Designing an antibody Fv against an archaeal thioredoxin

A phenylalanine in the last helix of the target lies at the centre of this binding site, with glutamates along the same helix and a lysine-bearing strand alongside. The target is the thiol reductase thioredoxin of an Archaeoglobales archaeon. Every structure and binding outcome described here comes from computation rather than experiment.

Target sequence: MIELNKENFDETISNGIVLVDFYSKQCGKCKLIEPILDDLSTKFNVKFAKLNVRENREIARRYGIIGLPVLILFENGKVLGKLKPKSDKEVKEFIESFLKS

Starting Fv: VH: QVQLQESGPGLVAPSQSLSITCTVSGFSLSSAVINWVRQPPGKGLEWLGMILPDDLTSYNSALKSRLSISKDNSKSQVFLKMNSLHTDDTARYYCARLLKGSMAYWGQGTTLTVSS VL: DIVLTQSPASLSASVGETVTITCRASGNVGTNLAWYQQKQGKSPQLLVYYVNNLMDGVPSRFSGSGSGTQYSLKINSLQPEDFGSYYCQHRDALTFTFGGGTKLEIK

Predicted complex (target, then binder):
């Protein structure tokens, strides 16, 4: 997964469909979701990326990130949806709403 | 075994309000995107709106002032409300689940007749 | 808002013929275009998503194509079960627009 920051965030989300995992290193649940996203990234022809909210508070605030992890799906810079994942099944169902595999 | 089923009042007087329920099964409503579509008799399909996992809604701009979509994840139910009904709102109303960017699973629909 | 214009609005054809239904957009649609079939008295069914991908169980005699503002659904060797109405649909982020429909009737 691509690591995002203030320098590459806007360009990365501006073209095509991008899934962004908003995380922190202190978030245990975030670590549980990362292998699921890595597996799914091999199944979908879209960019999977991640953003550390503690290092990028302005971006986290822009998208109203409250609590972690949060997955946001973007299409050409626009938000298609947000998910606070509770299970592997929910992550897959959220992605499959918009993406072909 | 994805299933969606609409239920509604059938017949409503003009100027009243509509409430239709979509009951779903075979998937988690909390991670799904649900759309509402209507079809007047003998006419085409008209998208009404949708609700997303985070309860964000999007509406047909022509109908937005009269529409409200909400859900109850614990009951697996999505609700369509429409105010200030006209006879032109007579239609079959469908709920549908988004998959692969398109409406892949549809309910059977429920007919609303707006008449005195 | 993008407007989808389907043509023809109505079409008569015989079993075994090949037909093409078109969907023209008022602006660039890209890949967010789908086709639905609706048989008399039934719910719509998704046939094609992302321009040219067939849903599971859809016969290979159906094919979608197009780009930009011009899209087509082709049905090779029509079967009796193919008669009904066809709708194209565009998704722009979180809004959807249907075309006006094409009614395919037995000649």

Numbering runs sequentially along each chain rather than following an antibody scheme. Binder residues are marked VH or VL, and all others belong to the target. Each design is compared with the parent sequence, meaning the best one up to that point.

1. Q: What does VL N32I do in CDR-L1? A: It is predicted to bind far worse, and the parent sequence stays. The asparagine hydrogen-bonds to target E75, whereas the isoleucine design cannot be placed reliably on the target. A branched hydrocarbon is probably a poor neighbour for that carboxylate, although its actual contacts are unknown.

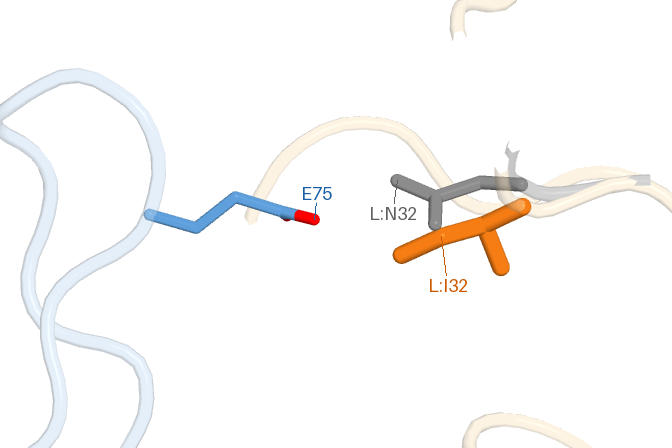
VL N32I is overlaid on the parent's pose near target E75, with the old side chain gray, the new one orange and target residues blue. The close-ups each come from a single predicted structure, whose polar contacts are dashed; some don't hold up in repeat predictions, and the text doesn't count them.

2. Q: How does VL A93V fare in CDR-L3? A: It ranks about level with the parent sequence and is not kept. Alanine rests against target K78, and valine reaches L80 as well, while VL N53 gains contact with target K100. There seems to be room here, but a little more nonpolar surface brings no clear benefit.

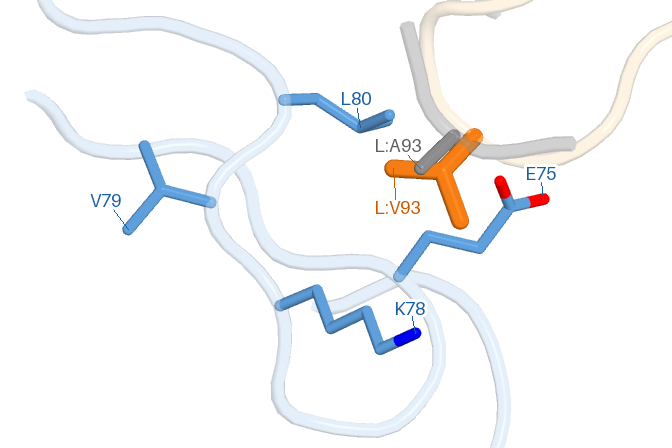
VL A93V is shown with target E75, K78, V79 and L80.

3. Q: What follows from VH L56S in CDR-H2? A: The design scores above the parent sequence and replaces it. Neither leucine nor serine makes lasting contact with the target. Elsewhere, VH D54 loses its packing with target K82, and VL R91 with target F98. The contacts do not explain the gain, though serine may simply suit this part of the loop.

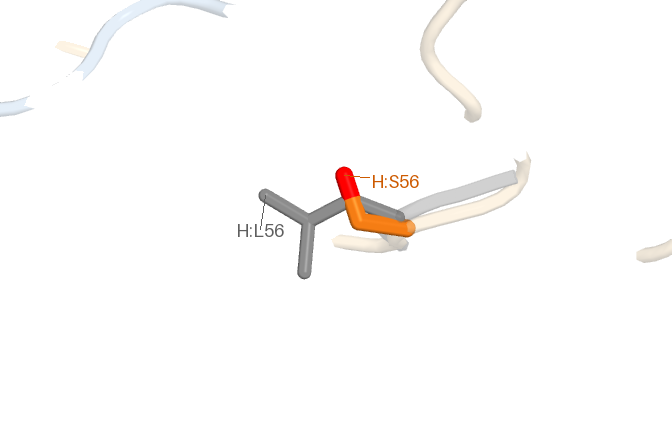
VH L56S is shown with no target residue close enough to draw.

4. Q: What is the effect of VH G101P in CDR-H3? A: It is predicted to be severely damaging and is dropped. Glycine forms a main-chain hydrogen bond with the backbone of target S97, and with proline no dependable complex emerges. Proline lacks an amide hydrogen and restricts the backbone, so it probably cannot reproduce the way this loop meets the end of the helix.

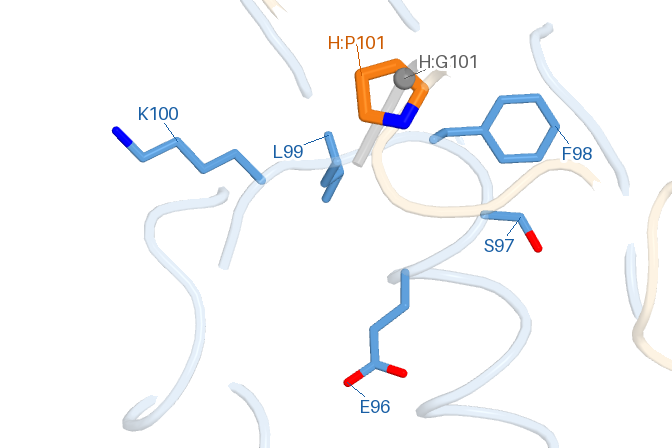
VH G101P is shown with target E96 through K100.

5. Q: How does VH S30W compare in CDR-H1? A: It is predicted to be tolerated, without displacing the parent sequence. Serine's hydrogen bond to target E90 gives way to a tryptophan that only grazes L83, K86 and E90. The bond appears dispensable, and the large ring finds little to settle against.

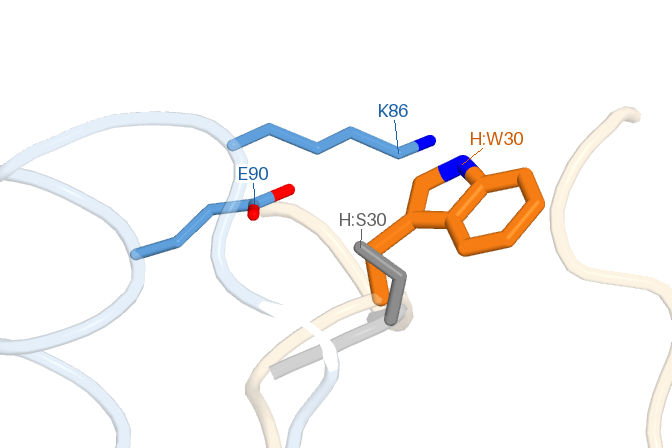
VH S30W is shown with target K86 and E90.

6. Q: What happens with VH K100Y in CDR-H3? A: This design is predicted to bind better and becomes the parent sequence. Both residues make backbone hydrogen bonds with target E96 and S97 and lie against target L99 and K100. VL R91 regains its contact with target F98, while VL N53 loses a hydrogen bond to target K100. Tyrosine plausibly helps by offering a broad, neutral surface where a positive side chain sat beside a target lysine.

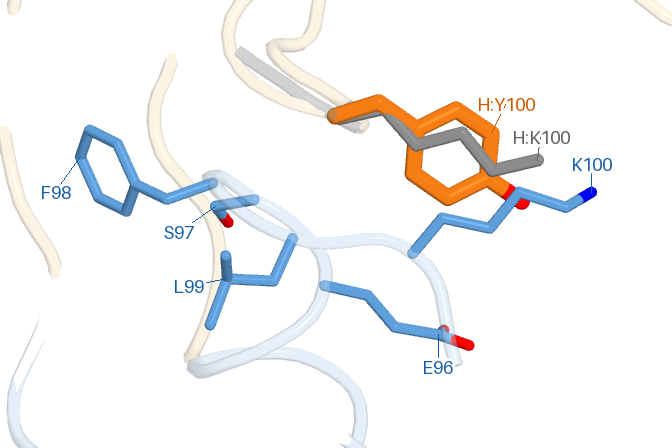
VH K100Y is shown with target E96 through K100.

7. Q: Where does VH L99P, in CDR-H3, rank? A: It ranks far lower, so leucine stays. Leucine leans on target E96, but the proline design has no well-defined binding position. Besides removing that side chain, proline may distort the loop just ahead of the backbone bonds made by VH Y100 and VH G101.

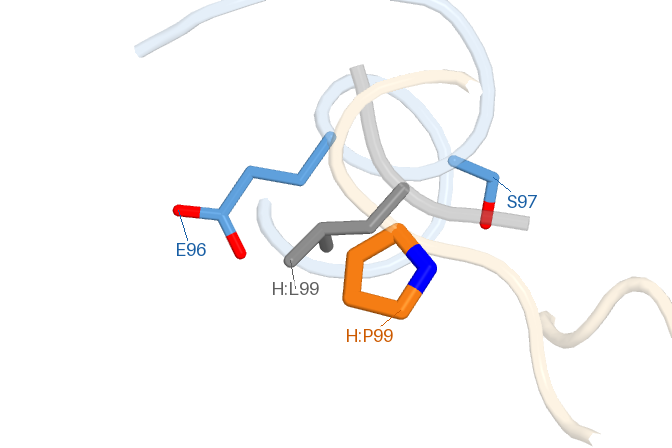
VH L99P is shown with target E96 and S97.

8. Q: What does VH S30A do in CDR-H1? A: It scores about the same as the parent sequence and is not adopted. Alanine gives up the hydrogen bond to target E90 and merely brushes L83 and E90. Since small and large replacements fare alike, this hydroxyl appears to contribute little.

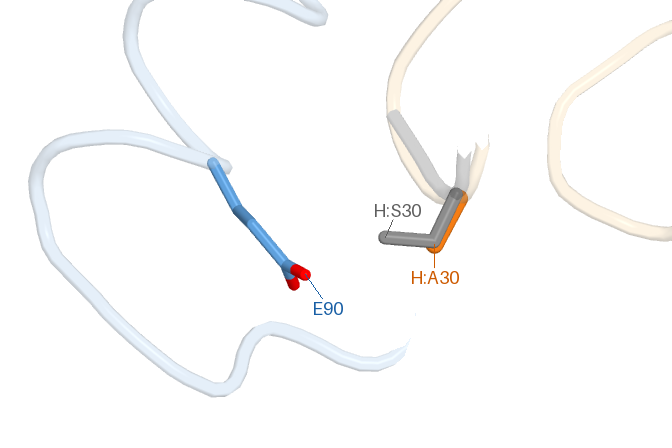
VH S30A is shown with target E90.

9. Q: How does VH Y100R fare in CDR-H3? A: It is predicted to impair binding, and tyrosine is retained. Arginine keeps the backbone bonds to target E96 and S97 and the packing with target L99 and K100, so the contacts alone do not separate the designs. With lysine and arginine both below tyrosine, positive charge near target K100 is a likely drawback, though the aromatic ring may also matter.

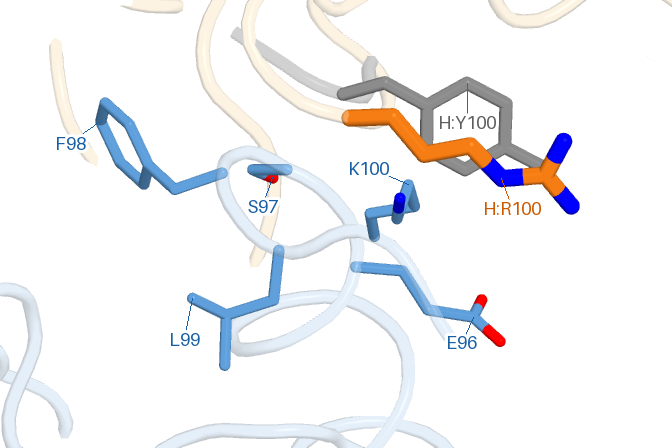
VH Y100R is shown with target E96 through K100.

10. Q: What follows from VH L98Y in CDR-H3? A: The design scores far below the parent sequence and is discarded. Leucine fits against target S97 and F98, while tyrosine touches only F98. A rigid ring with a polar tip is probably a poor shape for this central spot against the helix.

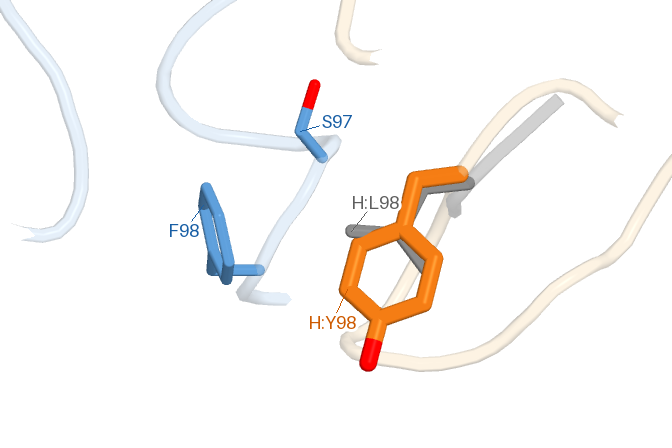
VH L98Y is shown with target S97 and F98.

11. Q: What is the effect of VL A93H in CDR-L3? A: It is predicted to be advantageous and joins the parent sequence. Alanine by now only skims target E75, K78 and L80. Histidine packs against K78 and L80 and hydrogen-bonds to E75 and the backbone of V79. VL N32 loses its own bond to E75, and VH S28 gains one to target E90. Since valine added packing without benefit, histidine's polar ring probably makes the difference.

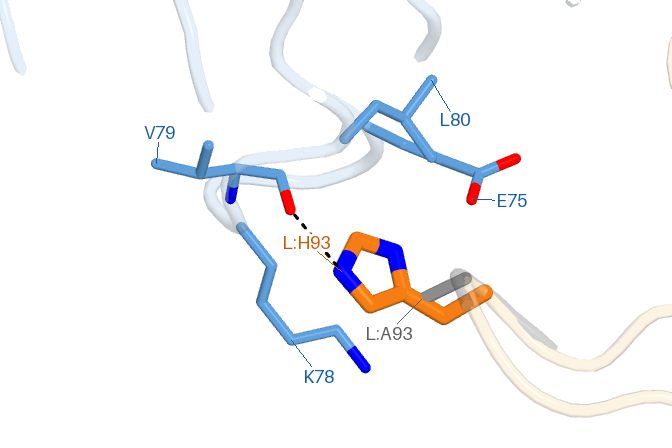
VL A93H is shown with target E75, K78, V79 and L80.

12. Q: How does VL Y50T compare in CDR-L2? A: Predicted binding is essentially unchanged, and the parent sequence stands. Tyrosine hydrogen-bonds to the backbone of target F98, while the shorter threonine has no persistent contact with the target. That bond therefore seems to add little.

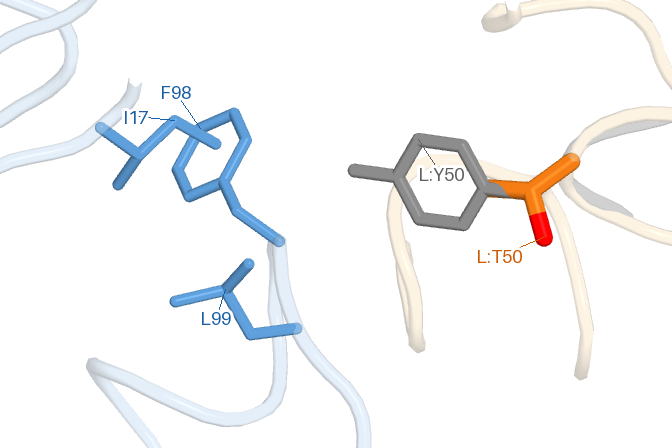
VL Y50T is shown with target I17, F98 and L99.

13. Q: What happens with VH F27N in CDR-H1? A: The design ranks alongside the parent sequence and is not kept. Phenylalanine scarcely reaches target E93, whereas asparagine hydrogen-bonds to it. However, the backbone of VH S28 loses its bond to the same glutamate, so the gain and loss may cancel.

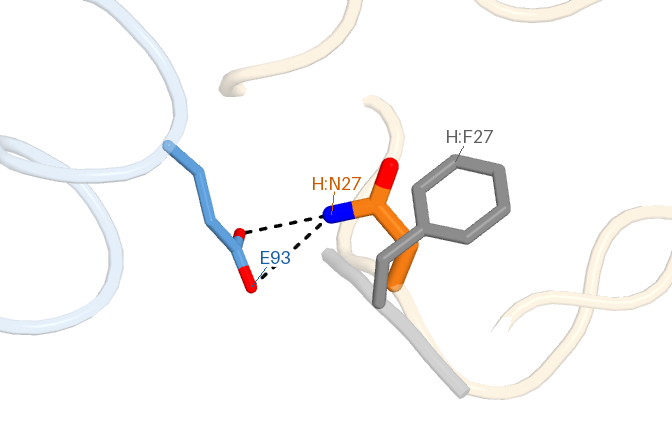
VH F27N is shown with target E93.

14. Q: Where does VH D54W, in CDR-H2, rank? A: It comes out roughly even with the parent sequence, which stays. Aspartate lies against target K82. Tryptophan spreads across V70, K82, L83 and K84, and VH V33 picks up contact with target S97. The wider footprint may be offset by the loss of a negative charge near those lysines.

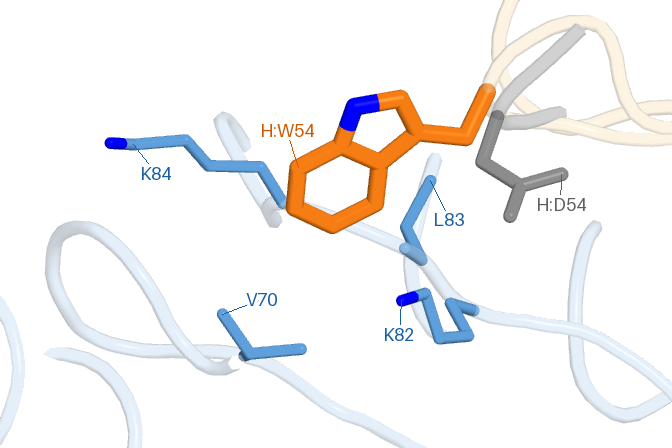
VH D54W is shown with target V70, K82, L83 and K84.

15. Q: What does VH L98M do in CDR-H3? A: It is predicted to be tolerated, with no gain, so leucine remains. Methionine preserves the packing against both target S97 and F98. Set beside the tyrosine result, this suggests that the position takes a nonpolar chain of about leucine's size.

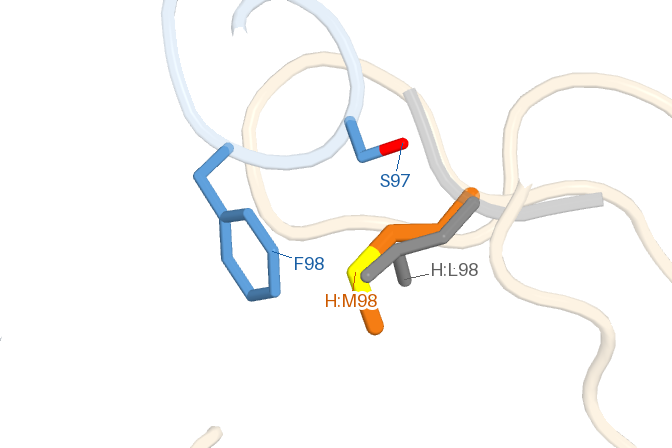
VH L98M is shown with target S97 and F98.

16. Q: How does VH S31H fare in CDR-H1? A: It is predicted to bind worse and is set aside. Serine touches target E90 and hydrogen-bonds to E93. Histidine bonds to both, and VH Y100 gains packing with target E96. Yet VH S28 loses its bonds to E90 and E93, and VH S30 its bond to E90. Histidine may win its contacts at the expense of the surrounding loop.

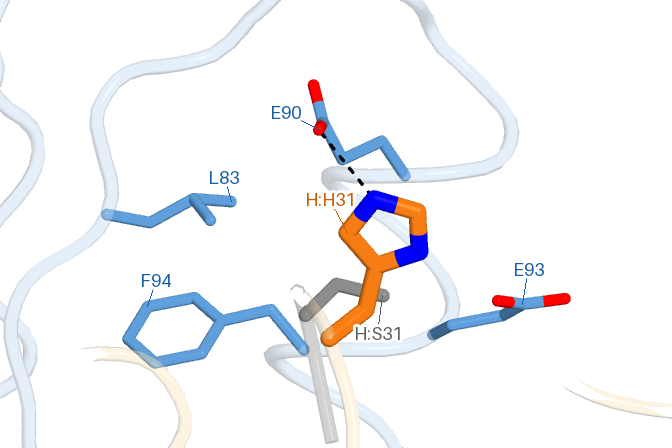
VH S31H is shown with target L83, E90, E93 and F94.

17. Q: What follows from VH S31Y in CDR-H1? A: It scores close to the parent sequence, and serine stays. Tyrosine gives up the hydrogen bond to target E93 but lies across E90, E93 and F94. VH S28 again loses its bonds and VH Y100 again reaches target E96, but this time VH S30 keeps its bond and VH R97 forms a salt bridge with E93. The wider packing and that bridge may compensate, so size alone does not explain the histidine result.

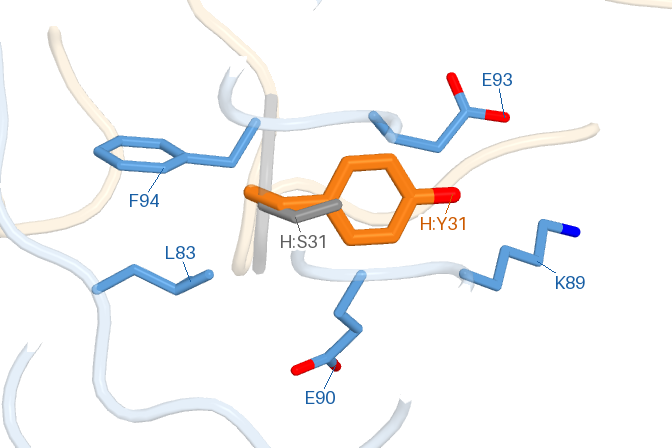
VH S31Y is shown with target L83, K89, E90, E93 and F94.

18. Q: What is the effect of VH A32T in CDR-H1? A: Predicted binding stays about the same, and the substitution is not carried forward. Alanine has only a glancing contact with target S97. Threonine sits against E93, and VH S31 gains a backbone hydrogen bond with target F94. The loop seems to accommodate the larger residue without profiting from it.

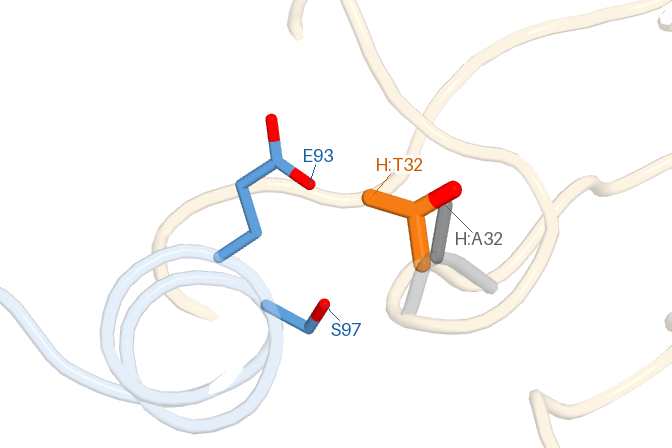
VH A32T is shown with target E93 and S97.

The best design overall is design 11, which combines VH L56S/K100Y with VL A93H. It is predicted to bind far better than the starting Fv, and its interface is modelled with confidence.

Final Fv: VH: QVQLQESGPGLVAPSQSLSITCTVSGFSLSSAVINWVRQPPGKGLEWLGMILPDDSTSYNSALKSRLSISKDNSKSQVFLKMNSLHTDDTARYYCARLLYGSMAYWGQGTTLTVSS VL: DIVLTQSPASLSASVGETVTITCRASGNVGTNLAWYQQKQGKSPQLLVYYVNNLMDGVPSRFSGSGSGTQYSLKINSLQPEDFGSYYCQHRDHLTFTFGGGTKLEIK

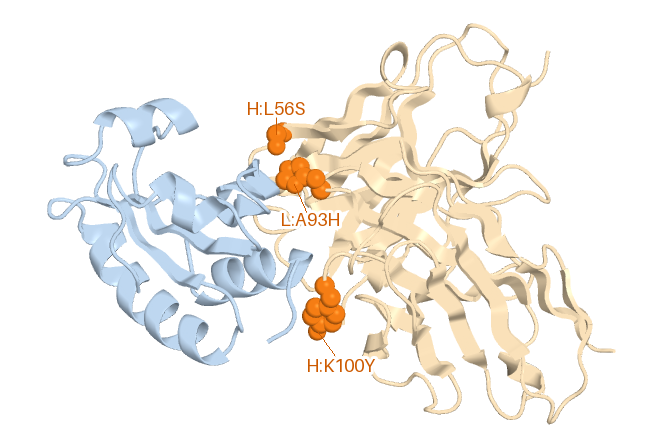
The whole final complex is shown with the target pale blue, the binder pale orange and the side chains that differ from the start as orange spheres.

What does this target want from a binder? The predictions favor a nonpolar cradle around target F98, formed by VH V33, VH L98 and VL L94, with VL R91 alongside. At VH 98, leucine or methionine suits and tyrosine does not. CDR-H3 should keep the backbone bonds from VH 100 and VH 101 to the end of the helix, with tyrosine at VH 100 in preference to lysine or arginine. Proline is best avoided at VH 99 and VH 101.

Along the strand, the predictions favor polar partners for target E75: a salt bridge from VL R91 and a histidine at VL 93 that also reaches K78, V79 and L80. Isoleucine at VL 32 is strongly disfavored. Near target E90 and E93, serine or tyrosine at VH 31 is preferable to histidine, and away from the target, serine outranks leucine at VH 56. VH 27, 30, 32 and 54 and VL 50 accept the substitutions tried without gain, so added contacts alone are no guarantee of better predicted binding.